Interviewer: The target is the bacterial small ribosomal subunit protein bS20: MPHHKSAEKRVKTNEQRRQRNVAAKSRLRHALKTVRGATTRAQAEAAYREAVSVLDRTASKGIIKRETADRHKARLALFCQKLPS

The starting design is an 84-residue minibinder: MSLYDRLLIAARELERVGRRDGIRGARELVELVEAARRAGPGSRSMLVQGARFVIAYLASQVRRSGNPRARRILRRARRIIAEA

Modelled complex:
């Protein structure tokens, strides 16, 4: 049991960071799903721009590796190309 | 020979050379370059950017592999795509 306020603050701050990382991963999954759920190329490309932004921010926070973000962006571009325009 | 033809040759060569080293991403690069070669102006920009992303992904794997042939091929691909 923490006896000092600084120890209690660190516990709460670590939990807040963990929850923010969970939320960031959830936003990323949603962004990827939105692209993959599109039925036209125009819809997918609009969602793609948002997914690229989310991937870049998620990588900048260190939550995913830059190379993971890069592979996602490349695969989504291929997905968009395969949809009817 | 077009930029896309030269880049495609490099991508296919990287796929062959990198196979036993577990280098992944070269197949995606082939697909992106083939698509970009066929694409109209509206889609081409996005596909070329996708190819740049895959090349960046490949760079870390090629570096880890220690395969000098793969490094030379990737360097060539980088020079070619810089013209796009």
């Amino acid at each position: 049991m923490p006896h000092h306020k600084s120890a209690e603050k660190r516990v709460k701050t670590n939990e807040q960071r963990r929850q923010r990382n969970v939320a960031a991963k959830s936003r990323l999954r949603h962004a990827l799903k939105t692209v993959r759920g599109a039925t036209t190329r125009a819809q997918a490309e609009a969602a793609y721009r948002e997914a690229v932004s989310v991937l870049d921010r998620t990588a900048s926070k260190g939550i995913i590796k830059r190379e993971t973000a890069d592979r996602h962006k490349a695969r989504l571009a291929l997905f968009c190309q395969k949809l009817p325009s | 020979m077009s930029l896309y033809d030269r880049l495609l040759i490099a991508a296919r060569e990287l796929e062959r050379v990198g196979r036993r080293d577990g280098i992944r991403g070269a197949r995606e690069l082939v697909e992106l370059v083939e698509a970009a070669r066929r694409a109209g102006p509206g889609s081409r920009s996005m596909l070329v950017q996708g190819a740049r992303f895959v090349i960046a992904y490949l760079a870390s794997q090629v570096r880890r592999s220690g395969n000098p042939r793969a490094r030379r091929i990737l360097r060539r691909a980088r020079r070619i795509i810089a013209e796009a």

How does it sit?

Designer: Its second and third helices lie against a helical face of the target. From helix 2, Glu28 forms salt bridges with the target's Arg71 and Arg75, Glu31 and Leu32 rest on Leu78, and Ala35 meets Gln81.

From helix 3, Met46 packs against the target's Glu45, Tyr48, Ala77 and Cys80, Leu47 against Gln81, Phe53 against Asp70 and Lys73, and Val54 against Ala74. The binder's Tyr57 lies along Glu67 and Arg71, hydrogen-bonding to the arginine, while its Ser60 and Arg64 make a hydrogen bond and a salt bridge, respectively, with Glu67. All these structures and binding effects are computed, not measured, and may be mistaken.

Interviewer: If Glu28→Gln were the only difference from the starting design, would predicted binding stay the same?

Designer: No, it would fall sharply, and the complex has no reliable pose. Glutamine keeps glutamate's length but drops its charge, so losing the salt bridges to the target's Arg71 and Arg75 is the likely cause.

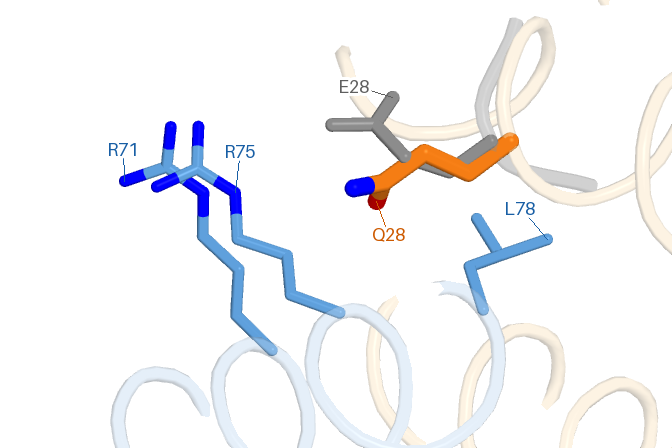
Glu28→Gln beside the target's Arg71, Arg75 and Leu78, with the old side chain gray, the new one orange and target residues blue. Only one of the repeated predictions is pictured each time, with dashes for its possible hydrogen bonds; the text follows the consensus of the predictions, so the two can differ.

Interviewer: What is the net effect of Phe53→Val?

Designer: A large predicted loss, with no trustworthy placement of the binder. The ring lay against the target's Asp70 and Lys73, and a short, branched valine probably cannot cover that surface.

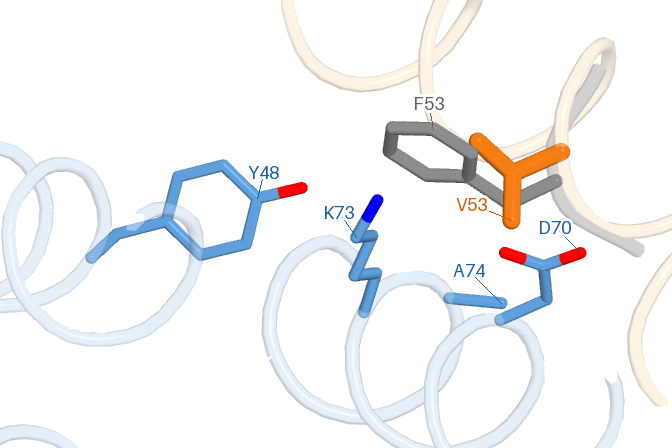
Phe53→Val near the target's Asp70, Lys73 and Ala74.

Interviewer: Does Glu28→Trp + Val54→Tyr make a better binder?

Designer: No, a worse one in the prediction. Trp28 trades the salt bridges for packing on the target's Arg75 and Leu78, while Tyr54 still meets Ala74. The binder's Leu47 picks up Leu78, but its Tyr57 loses the hydrogen bond to Arg71. Added packing apparently cannot replace the polar contacts, though neither edit can be blamed separately.

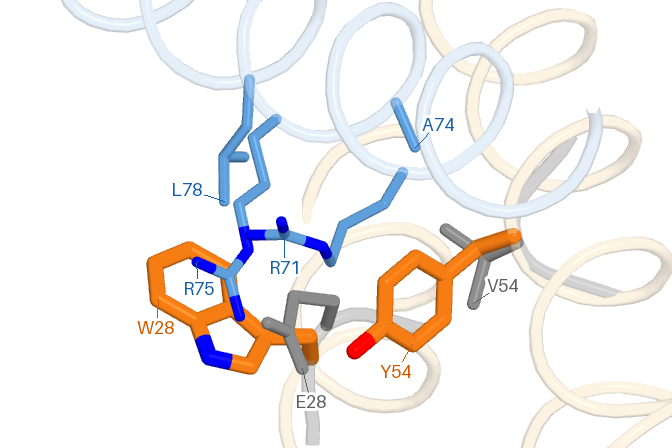
Glu28→Trp + Val54→Tyr with the target's Arg71, Ala74, Arg75 and Leu78.

Interviewer: Tell me plainly whether Glu28→Pro + Met46→Lys helps or harms.

Designer: It harms predicted binding badly, leaving the pose uncertain. Proline removes the acid facing the target's arginines and tends to disrupt helices. Lysine brings charge where methionine nestled among the target's Glu45, Tyr48, Ala77 and Cys80. Either could be responsible.

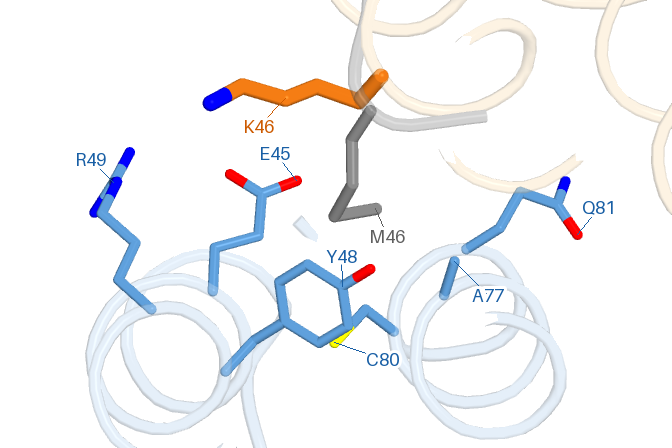
Met46→Lys, laid onto the earlier design's pose, near the target's Glu45, Tyr48, Ala77 and Cys80.

Interviewer: With Ala35→Asp + Ser60→Asn, would binding stay the same?

Designer: No, it is predicted to drop steeply, and no convincing complex emerges. Ala35 sat against the target's Gln81, and Ser60 hydrogen-bonded to Glu67. Both replacements are larger and less comfortable in helices, which may matter, but their effects cannot be separated.

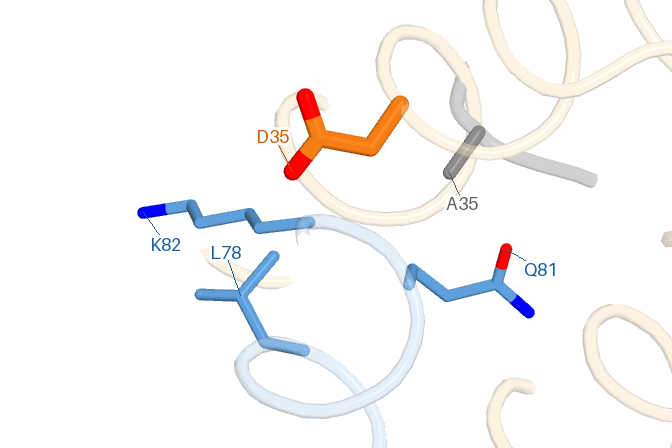
Ala35→Asp near the target's Leu78, Gln81 and Lys82.

Interviewer: What is the net effect of Glu28→Asp?

Designer: A predicted gain, making this the current lead. The shorter acid keeps the salt bridge to the target's Arg75 and gives up Arg71. The binder's Tyr57 also loses its hydrogen bond to Arg71, but now packs on Asp70. Keeping the charge on a shorter side chain may let the helices settle more comfortably.

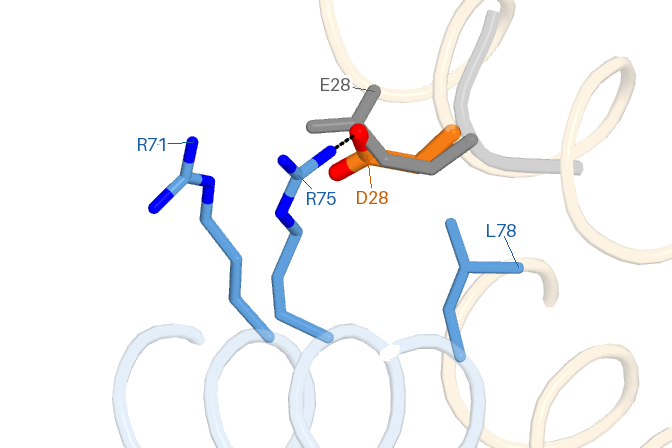
Glu28→Asp beside the target's Arg71, Arg75 and Leu78.

Interviewer: Does Phe53→Arg improve on the current lead?

Designer: No, it is predicted to be much worse. In the lead, the ring touches the target's Asp70, Lys73 and Ala74. Arginine loses Ala74 and puts positive charge near Lys73, plausibly repelling it. The salt bridge from the binder's Arg64 to Glu67 also disappears.

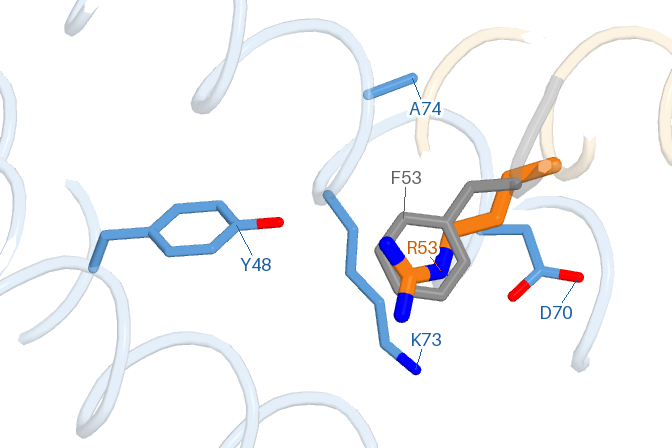
Phe53→Arg near the target's Asp70, Lys73 and Ala74.

Interviewer: Does Phe53→Tyr + Gln61→Glu help or harm?

Designer: It helps predicted binding, and both edits join the current lead. Tyr53 keeps the ring's contacts with the target's Asp70, Lys73 and Ala74, and the binder's residue 61 only grazes Glu67 either way. The contacts don't explain the gain or show which edit supplies it.

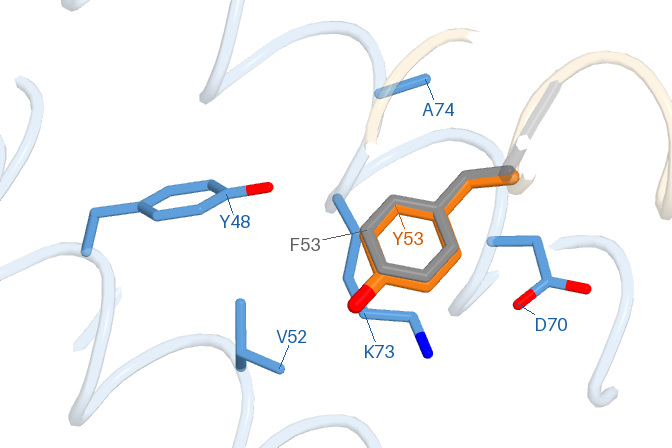
Phe53→Tyr among the target's Tyr48, Asp70, Lys73 and Ala74.

Interviewer: If Leu47→Tyr were the only change, would binding hold steady?

Designer: No, predicted binding would decrease. Tyrosine keeps leucine's contact with the target's Gln81, adds Ala77 and hydrogen-bonds to Glu45. The binder's Leu32 reaches Ala77 too. These extra contacts look favorable, so they leave the loss unexplained.

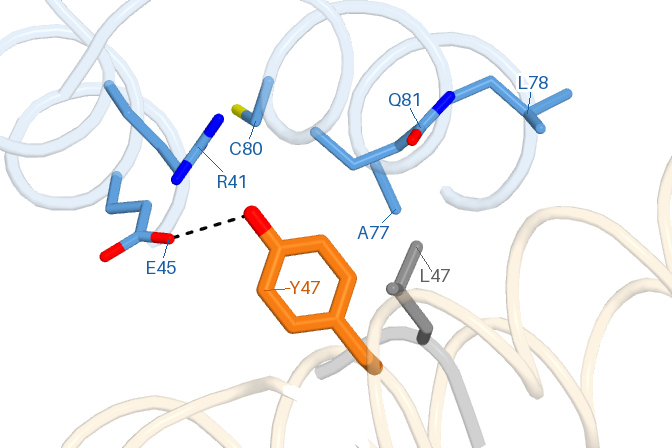
Leu47→Tyr near the target's Glu45, Ala77 and Gln81.

Interviewer: What is the net effect of Tyr53→Glu + Val54→Phe?

Designer: A heavy predicted loss. Glu53 forms a salt bridge with the target's Lys73 but lets go of Asp70 and Ala74. Phe54 presses on Ala74 and Leu78, where valine just brushed Ala74, and the binder's Tyr57 comes off Glu67. The missing ring at 53, the bulk at 54, or both could be responsible.

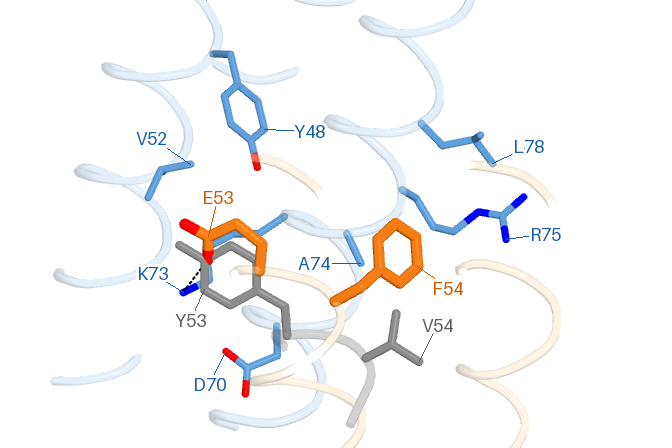
Tyr53→Glu + Val54→Phe with the target's Asp70, Lys73, Ala74 and Leu78.

Interviewer: Does Asp28→Glu make a better binder now?

Designer: No, a worse one by prediction. Glutamate bridges both of the target's Arg71 and Arg75 again and touches Leu78, and the binder's Tyr57 regains its hydrogen bond to Arg71. But Tyr57 leaves Asp70, and the binder's Arg64 loses its salt bridge to Glu67. The longer acid seems to gain locally at a cost to helix 3.

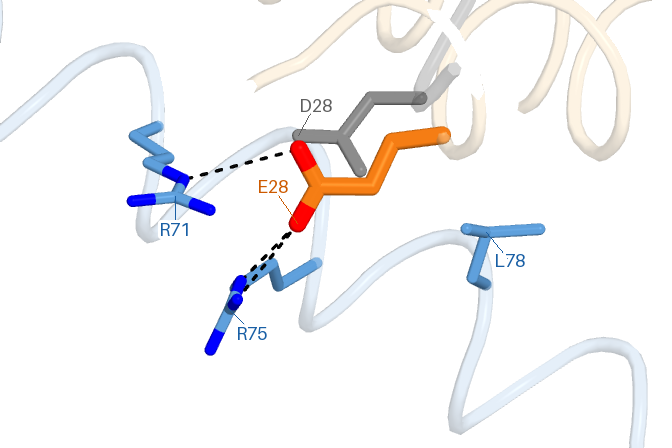
Asp28→Glu beside the target's Arg71, Arg75 and Leu78.

Interviewer: Plainly, does Leu32→Phe help or harm?

Designer: It harms predicted binding severely. Leucine sits on the target's Ala74 and Leu78. Phenylalanine keeps both and adds Ala77, but the binder's Tyr53 loses Asp70. The ring may fit this hydrophobic patch poorly enough to shift the neighboring helix.

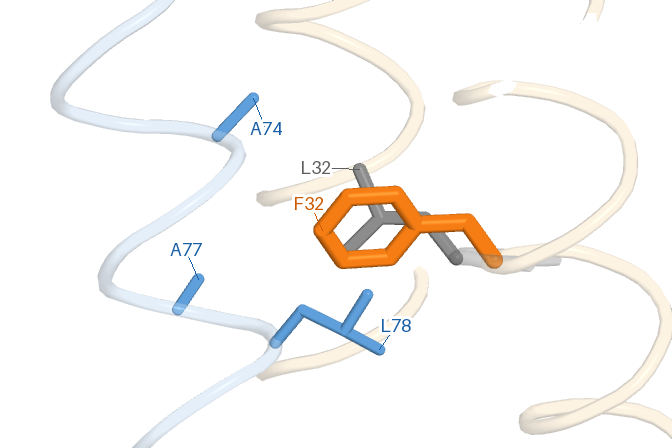
Leu32→Phe against the target's Ala74, Ala77 and Leu78.

Interviewer: Would Leu47→Phe + Tyr53→Phe leave binding unchanged?

Designer: No, a large decrease is predicted. Phe47 reaches beyond the target's Gln81 to Arg41 and Cys80, and Phe53 exchanges Asp70 for Val52. The binder's Leu32 gains Ala77, while its Tyr57 loses Glu67. A ring at 47 was already unfavorable, so this doesn't establish that the hydroxyl at 53 matters.

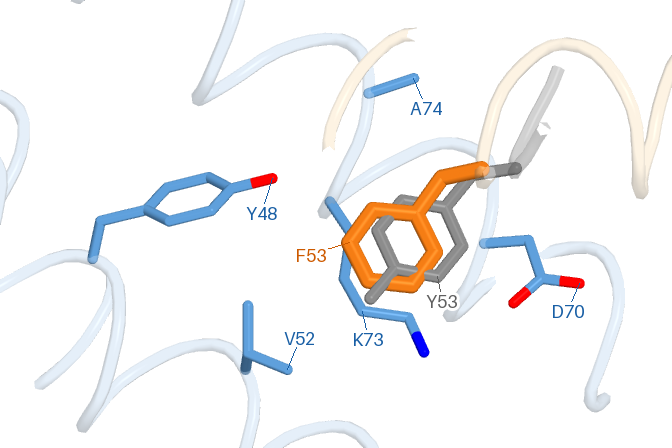
Tyr53→Phe near the target's Val52, Asp70, Lys73 and Ala74.

Interviewer: What is the net effect of Tyr53→Arg?

Designer: A large loss in predicted binding. As when it replaced phenylalanine, arginine keeps the target's Asp70 and Lys73 but loses Ala74. Like charge beside Lys73 probably compounds the loss of the ring.

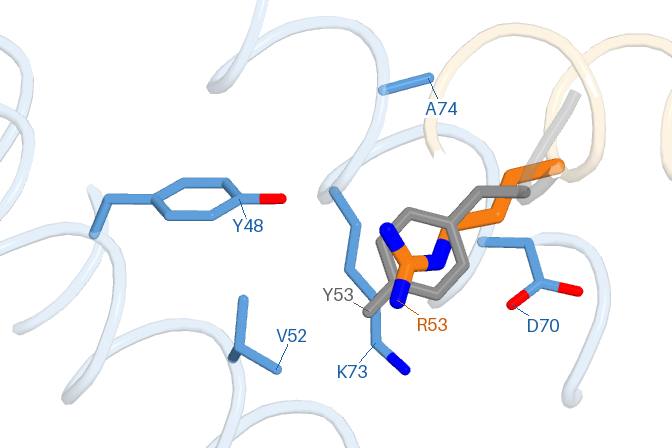
Tyr53→Arg near the target's Asp70, Lys73 and Ala74.

Interviewer: Is the binder better with Leu32→Arg?

Designer: No, it is predicted to be far worse, without a dependable pose. Leucine covered the target's nonpolar Ala74 and Leu78, where a long, charged side chain would presumably be costly to bury.

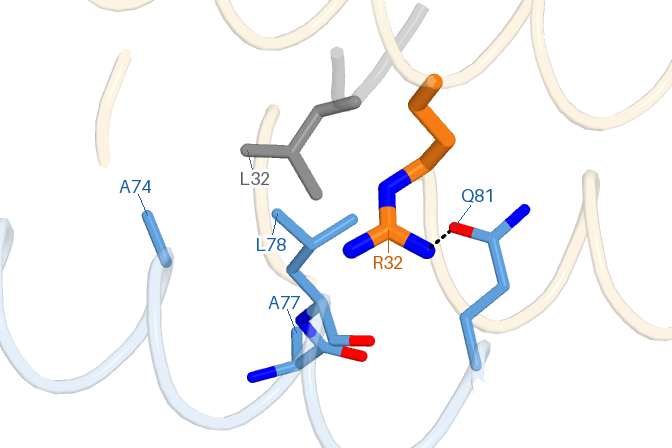
Leu32→Arg near the target's Ala74, Ala77 and Leu78.

Interviewer: Does Tyr53→Glu help or harm on its own?

Designer: It harms predicted binding greatly. The salt bridge to the target's Lys73 forms again, and contact with Asp70 and Ala74 goes. The binder's Val54 closes on Ala74 and its Ser60 hydrogen-bonds to Glu67, without making up the difference. With valine, arginine and glutamate all losing here, aromatic packing appears more valuable than charge pairing.

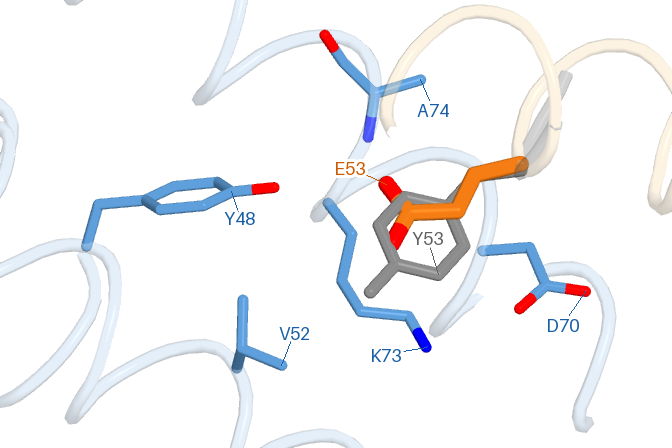
Tyr53→Glu near the target's Asp70, Lys73 and Ala74.

Interviewer: If Val54→Ala were the only difference, would binding stay the same?

Designer: No, predicted binding would increase, so this becomes the current lead. Both side chains merely skim the target's Ala74. The binder's Ala56 now packs on Asp70, while its Tyr57 moves off it. Alanine is smaller and favors helices, which may let helix 3 seat better, although the contacts offer little explanation.

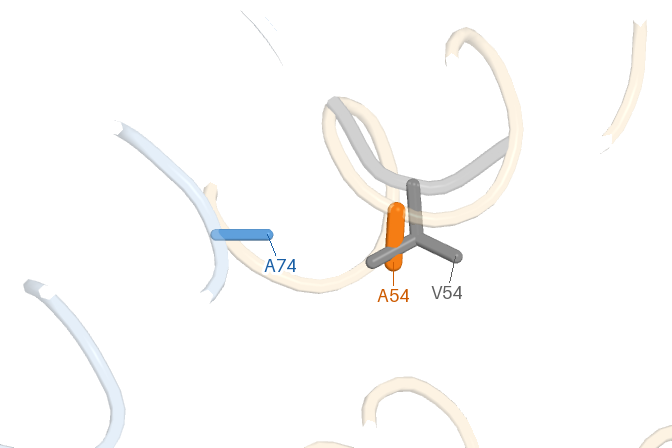
Val54→Ala opposite the target's Ala74.

Interviewer: What is the net effect of Leu32→Trp?

Designer: A large predicted loss. In the current lead, leucine covers the target's Ala74, Ala77 and Leu78, whereas tryptophan scarcely reaches Leu78. The binder's Asp28 loses Leu78, and Tyr57 replaces Ala56 against the target's Asp70. Like phenylalanine, it seems too bulky for this spot.

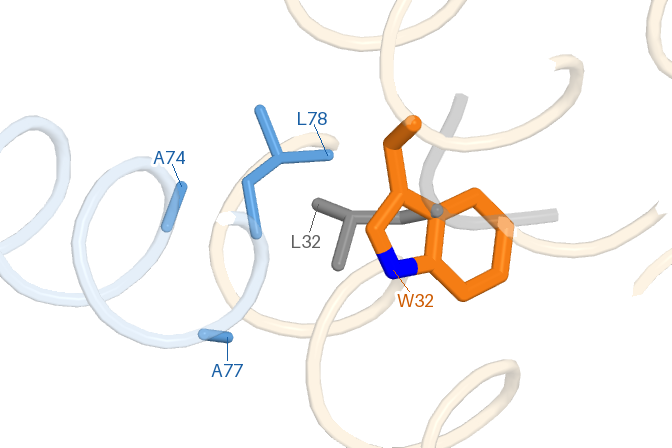
Leu32→Trp near the target's Ala74, Ala77 and Leu78.

Interviewer: Which design comes out best overall?

Designer: The one carrying Glu28→Asp + Phe53→Tyr + Val54→Ala + Gln61→Glu. It is predicted to bind far better than the start, with a confidently modelled interface. Its sequence is: MSLYDRLLIAARELERVGRRDGIRGARDLVELVEAARRAGPGSRSMLVQGARYAIAYLASEVRRSGNPRARRILRRARRIIAEA

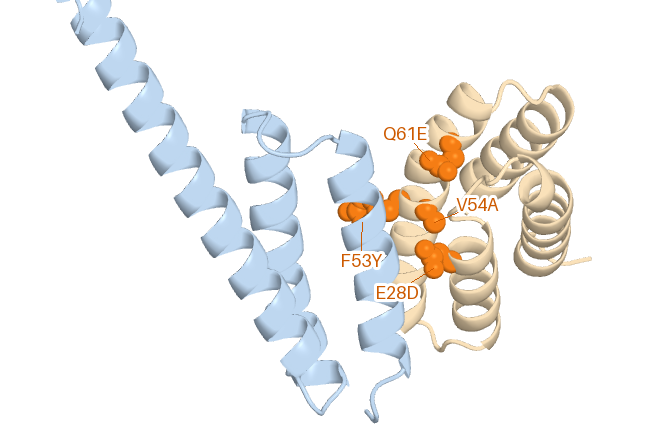
The whole final complex, with the target pale blue, the binder pale orange and side chains that differ from the start as orange spheres.

Interviewer: So what does this target want from a binder?

Designer: The predictions favor a short acid at binder position 28, paired with the target's Arg75, and leucine at 32 on the patch formed by Ala74, Ala77 and Leu78. They favor an aromatic ring at 53 against Lys73 and Ala74, with a small alanine at 54. The best design has Tyr53 and Glu61, though their individual contributions are unresolved.

Around that core, the binder's Glu31 packs on the target's Leu78 and pairs with Lys82, Ala35 and Leu47 meet Gln81, and Met46 rests on Glu45 and Tyr48. Further along helix 3, Ala56 meets the target's Asp70, Tyr57 lies along Glu67 and Arg71, and Ser60 touches Glu67. The binder's Arg24 sits near the target's Arg71, a possible repulsion that remains untested.

The predictions argue against removing the charge at 28, putting rings or arginine at 32, enlarging 47 to a ring, or replacing the ring at 53 with something small or charged. Bulk at 54 is suspect too, though it appears only in paired edits. Extra contacts at one position often come with losses elsewhere, so the predictions favor side chains that let both helices fit together against the target.